Scientist: The target is a DUF2171 domain-containing protein from the Terrabacteria group.

Target sequence: MFDDETPVAWQAVPRHAPVVASDGTEIGTAESILGDEAEDIFHGVAVKLSDDGKTVEIAAARIKKMTKQHIVTDLTPDDAKVLPLYRAS

Starting antibody Fv, with heavy (HC) and light (LC) chains each numbered sequentially: VH: EVQLVESGGGLVQPGGSLRLSCVASGFTFDNYDMNWVRQAPGKGLEWLSYISPLGTYIYYADSVKGRFTISRDNAKNSMYLQMNSLRAEDTAVYYCVREDLLSHGRLYTWHLASWGQGTLVTVSS VL: DIVMTQSPLSLPVTPGEPASISCRSSQSLLSDIGNLLDWYLQKPGQSPQLLIYLVSNRFSGVPDRFSGSGSGTDFTLKISRVEAEDVGVYYCMQQLDDPTFGQGTRLEIK

Folding the sequences together gives this model.
């Protein structure tokens, strides 16, 4: 999925990048990247859901690929509906 | 060194057209979100338009929607603003602006942090 | 559009003394990731430069005499001891929606 797009490290993900489910359905947009630059650790993405505008956290383990245009997850659209709300901490 | 250099400003009559260019250097241009922001003489700042790294997503301020078109040519490290149906209130310095990804704890967000020198557009009879 | 209102619009300051600039938004800037408010400085003859992002985080190279605070609709930029190089126009900006800027506060040495 999006195999012809240039892959990027998490530090180069575009603003409001579309976040897609495993079937290519857009489930939301990136509101922020979560990480630790000093340790070069990607934690995940805070995603504003298209359906209800709530912000959820998608852990790095669920992110299959990041490109110059997309964040690709292994989530189904139904999985996205039950994600934990993003918590500032 | 990050550099953004605007050009193409000048004097134009109302109803006319002008095309602005921004040439980027010192960074990988096609990794970055880009914006146009303007400042009328003696006035504040006004955001005008956004373009995603590959040009897929584009947004405009209501004040210029339908008259201005943002584009980019990543092979030339360049961004453009096509301005049509120009009005006196479009008189301003136009800035090319790169978004930077900045941290607050583990949170990384995008901000308008790298600005060019600007190019002056004057719309006058 | 979210309207950003600054006060004062003109701020003459004696060098070495503190300065305070207020910014008020027409609606809350609080999102799930924080208050989406940034501050800019435009020195005479220069392009705007980012000063503070997300209310209180100093951008790279910004001296620690600059600090920001506030939440919701009310935000403040403070300079603990004004120096001559701080002269210019200060703008607040929101990014909860399409960016909008305050009208600016001109800081001058008196």
């Amino acid at each position: 999925m999006f195999d012809d797009e240039t892959p990027v490290a998490w530090q180069a993900v575009p603003r409001h990048a579309p976040v897609v489910a495993s079937d290519g359905t857009e489930i939301g947009t990136a509101e922020s990247i979560l990480g630790d630059e000093a340790e070069d650790i990607f934690h995940g993405v805070a995603v504003k859901l298209s359906d209800d505008g709530k912000t959820v956290e998608i852990a790095a383990a669920r992110i299959k690929k990041m490109t110059k245009q997309h964040i690709v997850t292994d989530l189904t659209p139904d999985d996205a509906k039950v994600l934990p709300l993003y918590r500032a901490s | 060194e990050v550099q953004l250099v605007e050009s193409g400003g000048g004097l134009v009559q109302p109803g006319g057209s002008l095309r602005l260019s921004c040439v980027a250097s010192g960074f990988t241009f096609d990794n970055y979100d880009m914006n146009w922001v303007r400042q009328a003489p003696g006035k504040g700042l006004e955001w005008l338009s956004y373009i995603s790294p590959l040009g897929t997503y584009i947004y405009y301020a209501d004040s210029v929607k339908g008259r201005f078109t943002i584009s980019r040519d990543n092979a030339k490290n360049s961004m453009y603003l096509q301005m049509n149906s120009l009005r006196a209130e479009d008189t301003a310095v136009y800035y090319c602006v790169r978004e930077d990804l900045l941290s607050h704890g583990r949170l990384y967000t995008w901000h308008l942090a790298s600005w060019g020198q600007g190019t002056l557009v004057t719309v006058s009879s | 559009d979210i309207v950003m209102t600054q006060s004062p619009l003109s701020l003459p300051v004696t060098p070495g003394e503190p300065a305070s600039i207020s910014c008020r938004s027409s609606q809350s800037l609080l999102s799930d990731i924080g208050n989406l408010l940034d501050w800019y400085l435009q020195k005479p003859g220069q392009s705007p430069q980012l000063l503070i992002y997300l209310v209180s985080n100093r951008f790279s190279g910004v001296p620690d005499r600059f600090s920001g605070s506030g939440s919701g609709t009310d935000f403040t930029l403070k300079i603990s001891r004004v120096e001559a190089e701080d002269v210019g126009v200060y703008y607040c900006m929101q990014q909860l929606d399409d960016p909008t800027f305050g009208q600016g506060t001109r800081l001058e040495i008196k």

Colleague: All structures and binding outcomes here are computed, not measured.

Scientist: The first round combines HC L54V, Y57F and Y108I. HC Leu54 touches target Lys68 and Gln69, HC Tyr57 touches target Pro18, and HC Tyr108 lies against target Trp10, Ile33, Gly35 and Glu37. What happens?

Colleague: The design ranks better and becomes the running best. All three keep their packing partners. HC Ile108 loses a hydrogen bond to target Glu37 but adds a backbone bond to Ser32 beside the one to Ile33. Its branched side chain may suit pairing with that strand, though no substitution is isolated.

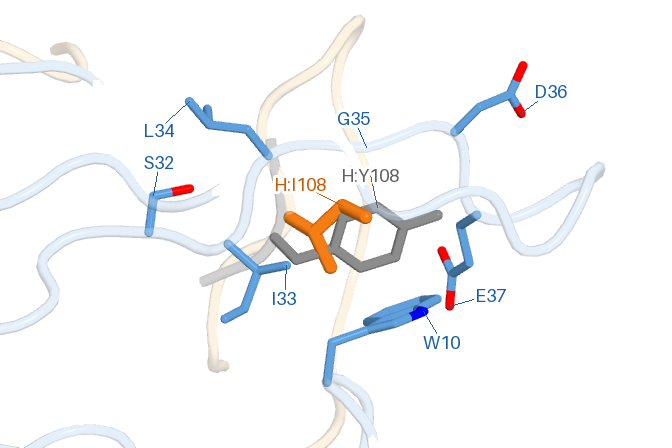
HC Y108I near target Trp10, Ser32 and Ile33, with the old side chain gray, the new orange and target residues blue. Throughout, dashed lines are the polar contacts of just the one model drawn; the description keeps to bonds found in a majority of the models.

Scientist: What about HC P53S and L101I? The proline rests on target Pro14, the leucine on target Trp10 and Gln11.

Colleague: They are predicted to weaken binding greatly. The serine only grazes target Lys68, and the isoleucine keeps just Gln11. Losing two nonpolar contacts is a plausible cause.

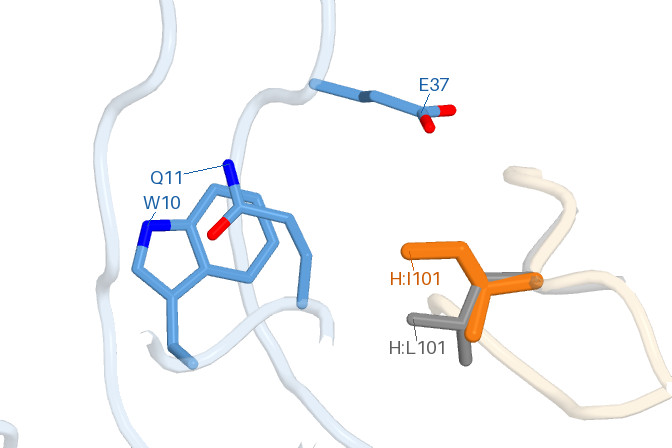
HC L101I near target Trp10 and Gln11.

Scientist: Suppose HC L101H replaces that leucine, and HC T56N replaces a threonine hydrogen-bonded to target Gln69?

Colleague: That ranks far worse. The asparagine touches target Gln69 without bonding. The histidine bonds to the target's Gln11 backbone but leaves Trp10, so a polar contact may be poor compensation for hydrophobic packing.

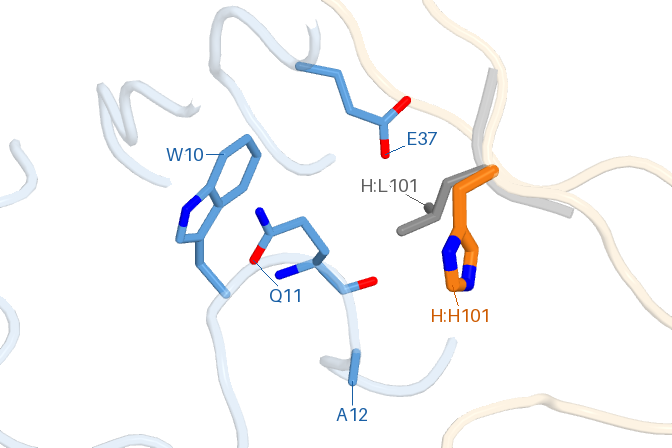
HC L101H near target Trp10, Gln11 and Ala12.

Scientist: Next come HC N31S, HC P53T and LC I33V. The original residues touch target Ala12, Pro14, and the Glu31, Ser32 and Tyr86 patch, respectively.

Colleague: Together they are expected to hurt badly. The valine keeps its partners, but the serine hardly reaches target Ala12, and the threonine trades Pro14 for a bond to the Lys68 backbone. The heavy chain's fit probably loosens.

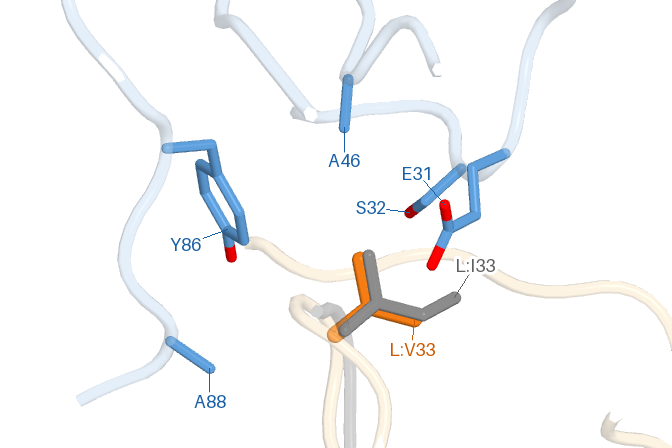
LC I33V near target Glu31, Ser32 and Tyr86.

Scientist: And HC Y50T, S52T and I108S? The tyrosine skims target Arg15, the serine has no steady partner, and the isoleucine covers the target's Trp10 patch.

Colleague: This design is far inferior by the score. Neither threonine makes lasting contact. HC Ser108 keeps both backbone bonds but loses packing against target Trp10, Gly35 and Glu37, suggesting that strand pairing needs side-chain bulk too.

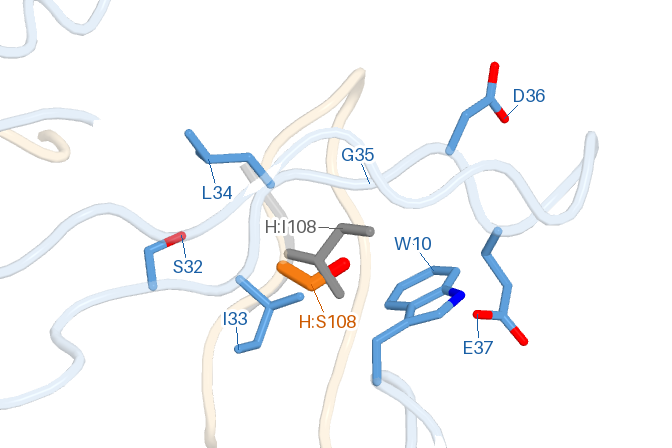
HC I108S near target Trp10, Ile33, Gly35 and Glu37.

Scientist: What if HC I108Y restores tyrosine on that patch, alongside LC D32N? The aspartate bonds to target Thr55's side chain and backbone.

Colleague: It ranks worse. The tyrosine regains its bond to target Glu37 and loses the one to Ser32, while HC Ser103 stops bonding to Glu37. The asparagine drops the target's Thr55 backbone bond. Either substitution could be responsible.

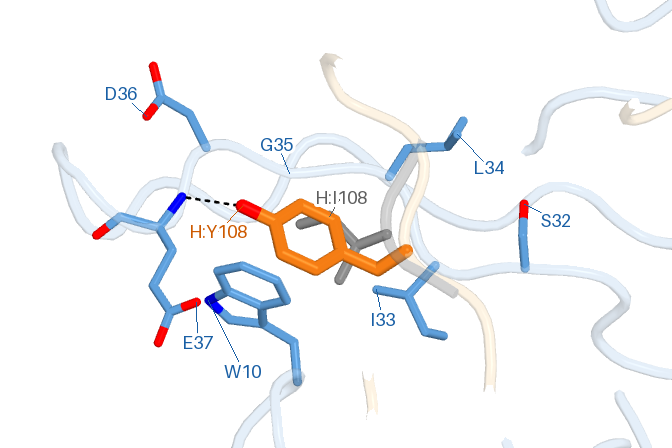
HC I108Y near target Trp10, Ser32 and Glu37.

Scientist: How about HC D30S and F57M? The aspartate forms a salt bridge with target Lys68, and the phenylalanine sits on target Pro18.

Colleague: The pair is predicted to stabilize the complex and joins the running best. The serine hydrogen-bonds to target Lys68, so a charge seems unnecessary. The flexible methionine moves to target His16, and HC Tyr50 gains a bond to the target's Arg15 backbone, perhaps offsetting the bond HC Thr56 loses.

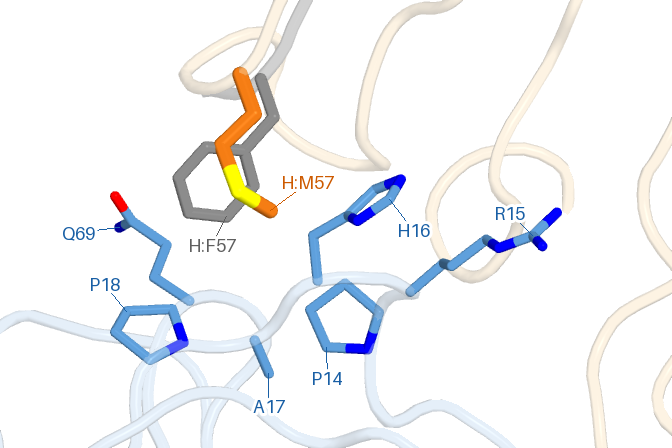
HC F57M near target His16 and Pro18.

Scientist: Now take HC S30T, D33A and Y59L. The serine bonds to target Lys68, the aspartate contacts target Pro14 and bonds to the Arg15 backbone, and the tyrosine touches target His16.

Colleague: They are expected to hurt severely. The threonine leaves target Lys68, the alanine has no stable partner, and the leucine merely brushes target Arg15. Shedding so many contacts likely explains it.

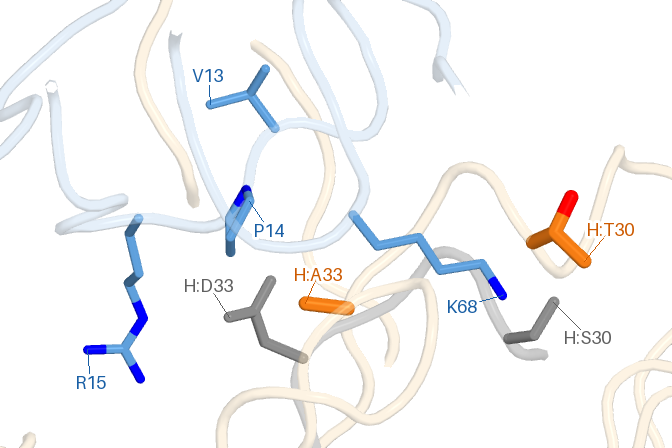
HC D33A and S30T near target Pro14, Arg15 and Lys68.

Scientist: What of HC Y59A, S103T and L107I, whose original residues meet target His16, Glu37 and Tyr86, respectively?

Colleague: The result is inferior by the score. The isoleucine keeps its partner, and the threonine keeps the hydrogen bond to target Glu37 but not the packing. The alanine no longer reaches target His16, which may account for part of the decline.

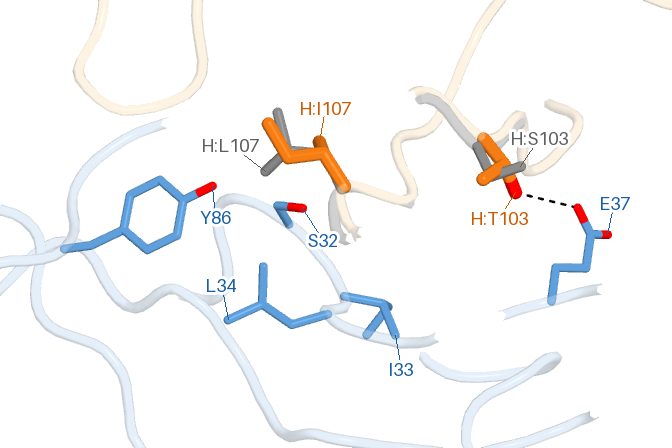
HC L107I and S103T near target Glu37 and Tyr86.

Scientist: Consider HC N31S, HC D33K and LC D32F. The asparagine touches target Ala12 and bonds to Lys68, while the aspartates bond to target Arg15 and Thr55, respectively.

Colleague: That ranks far worse, with no reliable binding arrangement predicted. A lysine beside target Arg15 could be repelled, but there are no trustworthy contacts to check that against.

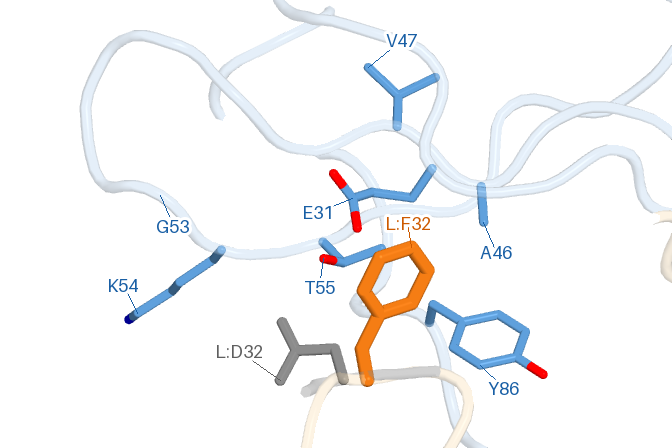
LC D32F, laid onto the earlier design's pose, near target Lys54 and Thr55.

Scientist: And HC Y50Q with S103Y? The tyrosine bonds to the target's Arg15 backbone and touches His16, and the serine bonds to target Glu37.

Colleague: They are predicted to destabilize the complex substantially. The glutamine makes only glancing contacts. The new tyrosine bonds to target Asp40 instead of Glu37, and HC Ile108 loses target Gly35, so the larger ring may disturb the loop.

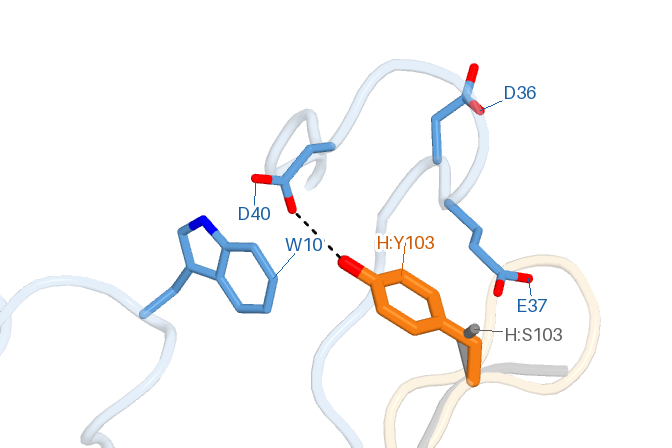
HC S103Y near target Glu37 and Asp40.

Scientist: Then there are HC D33Y, P53V and L101M, at the contacts with target Pro14 and Arg15, Pro14, and Trp10 and Gln11, respectively.

Colleague: A large weakening of binding is predicted. The tyrosine and valine preserve the old contacts, but the methionine trades target Trp10 for Ile33, and HC Tyr50 loses its hydrogen bond. The bulkier residues may shift their neighbors.

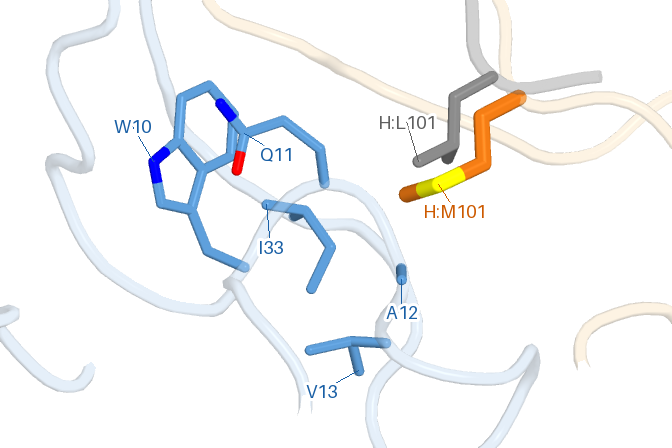
HC L101M near target Trp10, Gln11 and Ile33.

Scientist: What does LC D32Y do alone, replacing the aspartate that bonds to target Thr55?

Colleague: It is superior by the score and is carried forward. The hydrogen bonds disappear, and the ring lies against target Lys54, Thr55 and Leu85. Broader packing apparently outweighs those bonds, perhaps because they compete with water.

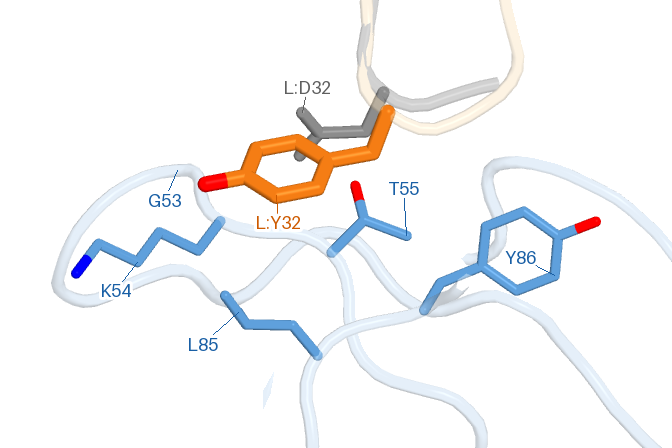
LC D32Y near target Lys54, Thr55 and Leu85.

Scientist: Suppose LC Y32F changes that ring, along with HC T56L and LC S31T, whose original residues only graze target Gln69 and Glu31?

Colleague: The design ranks far worse. The phenylalanine keeps the same partners, the leucine packs against target Gln69, and the threonine still only skims Glu31. Elsewhere, HC Asn31 and Tyr50 lose hydrogen bonds. The local contacts don't explain the drop, so the missing hydroxyl cannot be singled out.

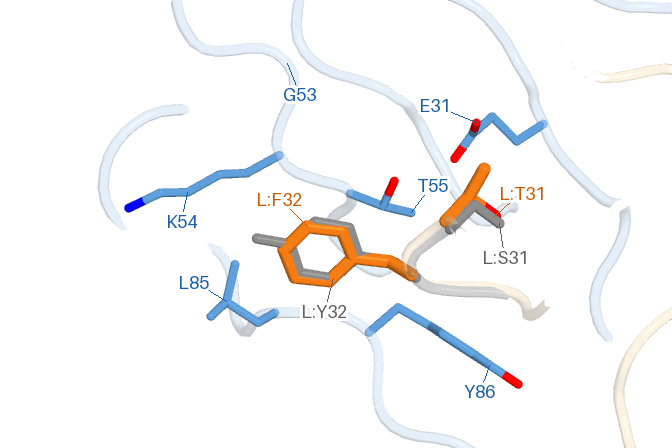
LC Y32F and S31T near target Glu31, Lys54, Thr55 and Leu85.

Scientist: How do HC P53Y and L107R fare, replacing the residues on target Pro14 and Tyr86?

Colleague: They are expected to hurt greatly, and the prediction settles on no dependable pose. Crowding by the ring or charge at a nonpolar contact could contribute, but both are guesses.

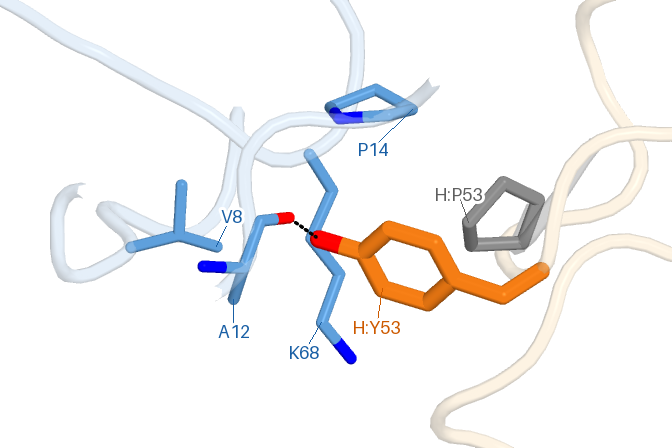
HC P53Y near target Ala12, Pro14 and Lys68.

Scientist: And HC Y50E alone, where the tyrosine bonds to the target's Arg15 backbone and touches His16?

Colleague: The ranking is essentially unchanged, so the running best stays. The glutamate hydrogen-bonds to target His16, apparently a fair exchange. The ring therefore seems dispensable here.

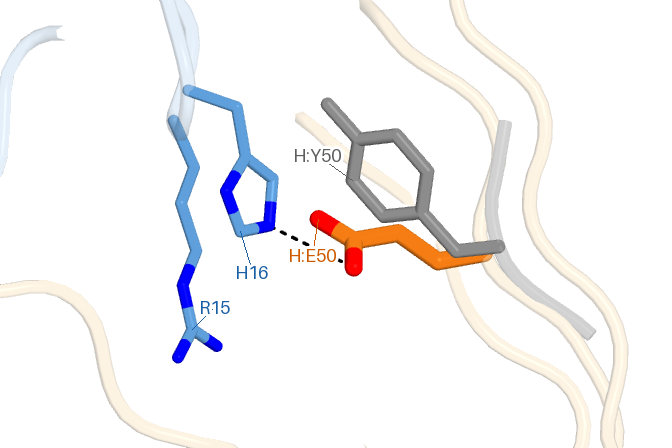
HC Y50E near target Arg15 and His16.

Scientist: Which design is best overall?

Colleague: The one with HC D30S, L54V, Y57M and Y108I plus LC D32Y. It ranks far better than the start, with a confidently predicted interface.

Its sequence is: VH: EVQLVESGGGLVQPGGSLRLSCVASGFTFSNYDMNWVRQAPGKGLEWLSYISPVGTMIYYADSVKGRFTISRDNAKNSMYLQMNSLRAEDTAVYYCVREDLLSHGRLITWHLASWGQGTLVTVSS VL: DIVMTQSPLSLPVTPGEPASISCRSSQSLLSYIGNLLDWYLQKPGQSPQLLIYLVSNRFSGVPDRFSGSGSGTDFTLKISRVEAEDVGVYYCMQQLDDPTFGQGTRLEIK

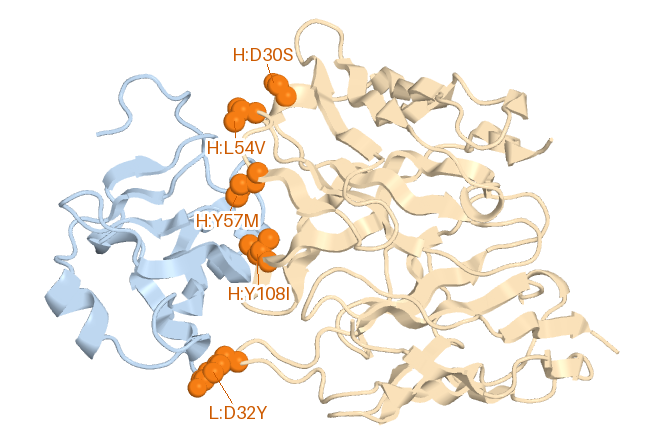
The final complex, with the target pale blue, the binder pale orange and side chains that differ from the start as orange spheres.

Scientist: So what does this target want from a binder?

Colleague: The predictions favor a third HC binding loop that pairs with the target's Ser32 to Gly35 stretch and covers Trp10 with hydrophobic side chains, here HC Leu101 and Ile108. HC Trp110 spans target Val13 to Arg15, Ser32 and Ile33. Charges are matched, with HC Asp33 and Glu99 at target Arg15 and HC Arg106 at target Glu57. Small polar residues fit at HC 30, 31 and 103, facing target Lys68 and Glu37.

The clearest single gain is LC Tyr32 against target Lys54, Thr55 and Leu85, while HC 50 accepts tyrosine or glutamate. The predictions disfavor replacing HC Pro53, uncovering target Trp10 or His16, and putting positive charge beside target Arg15, though those warnings all come from combined substitutions.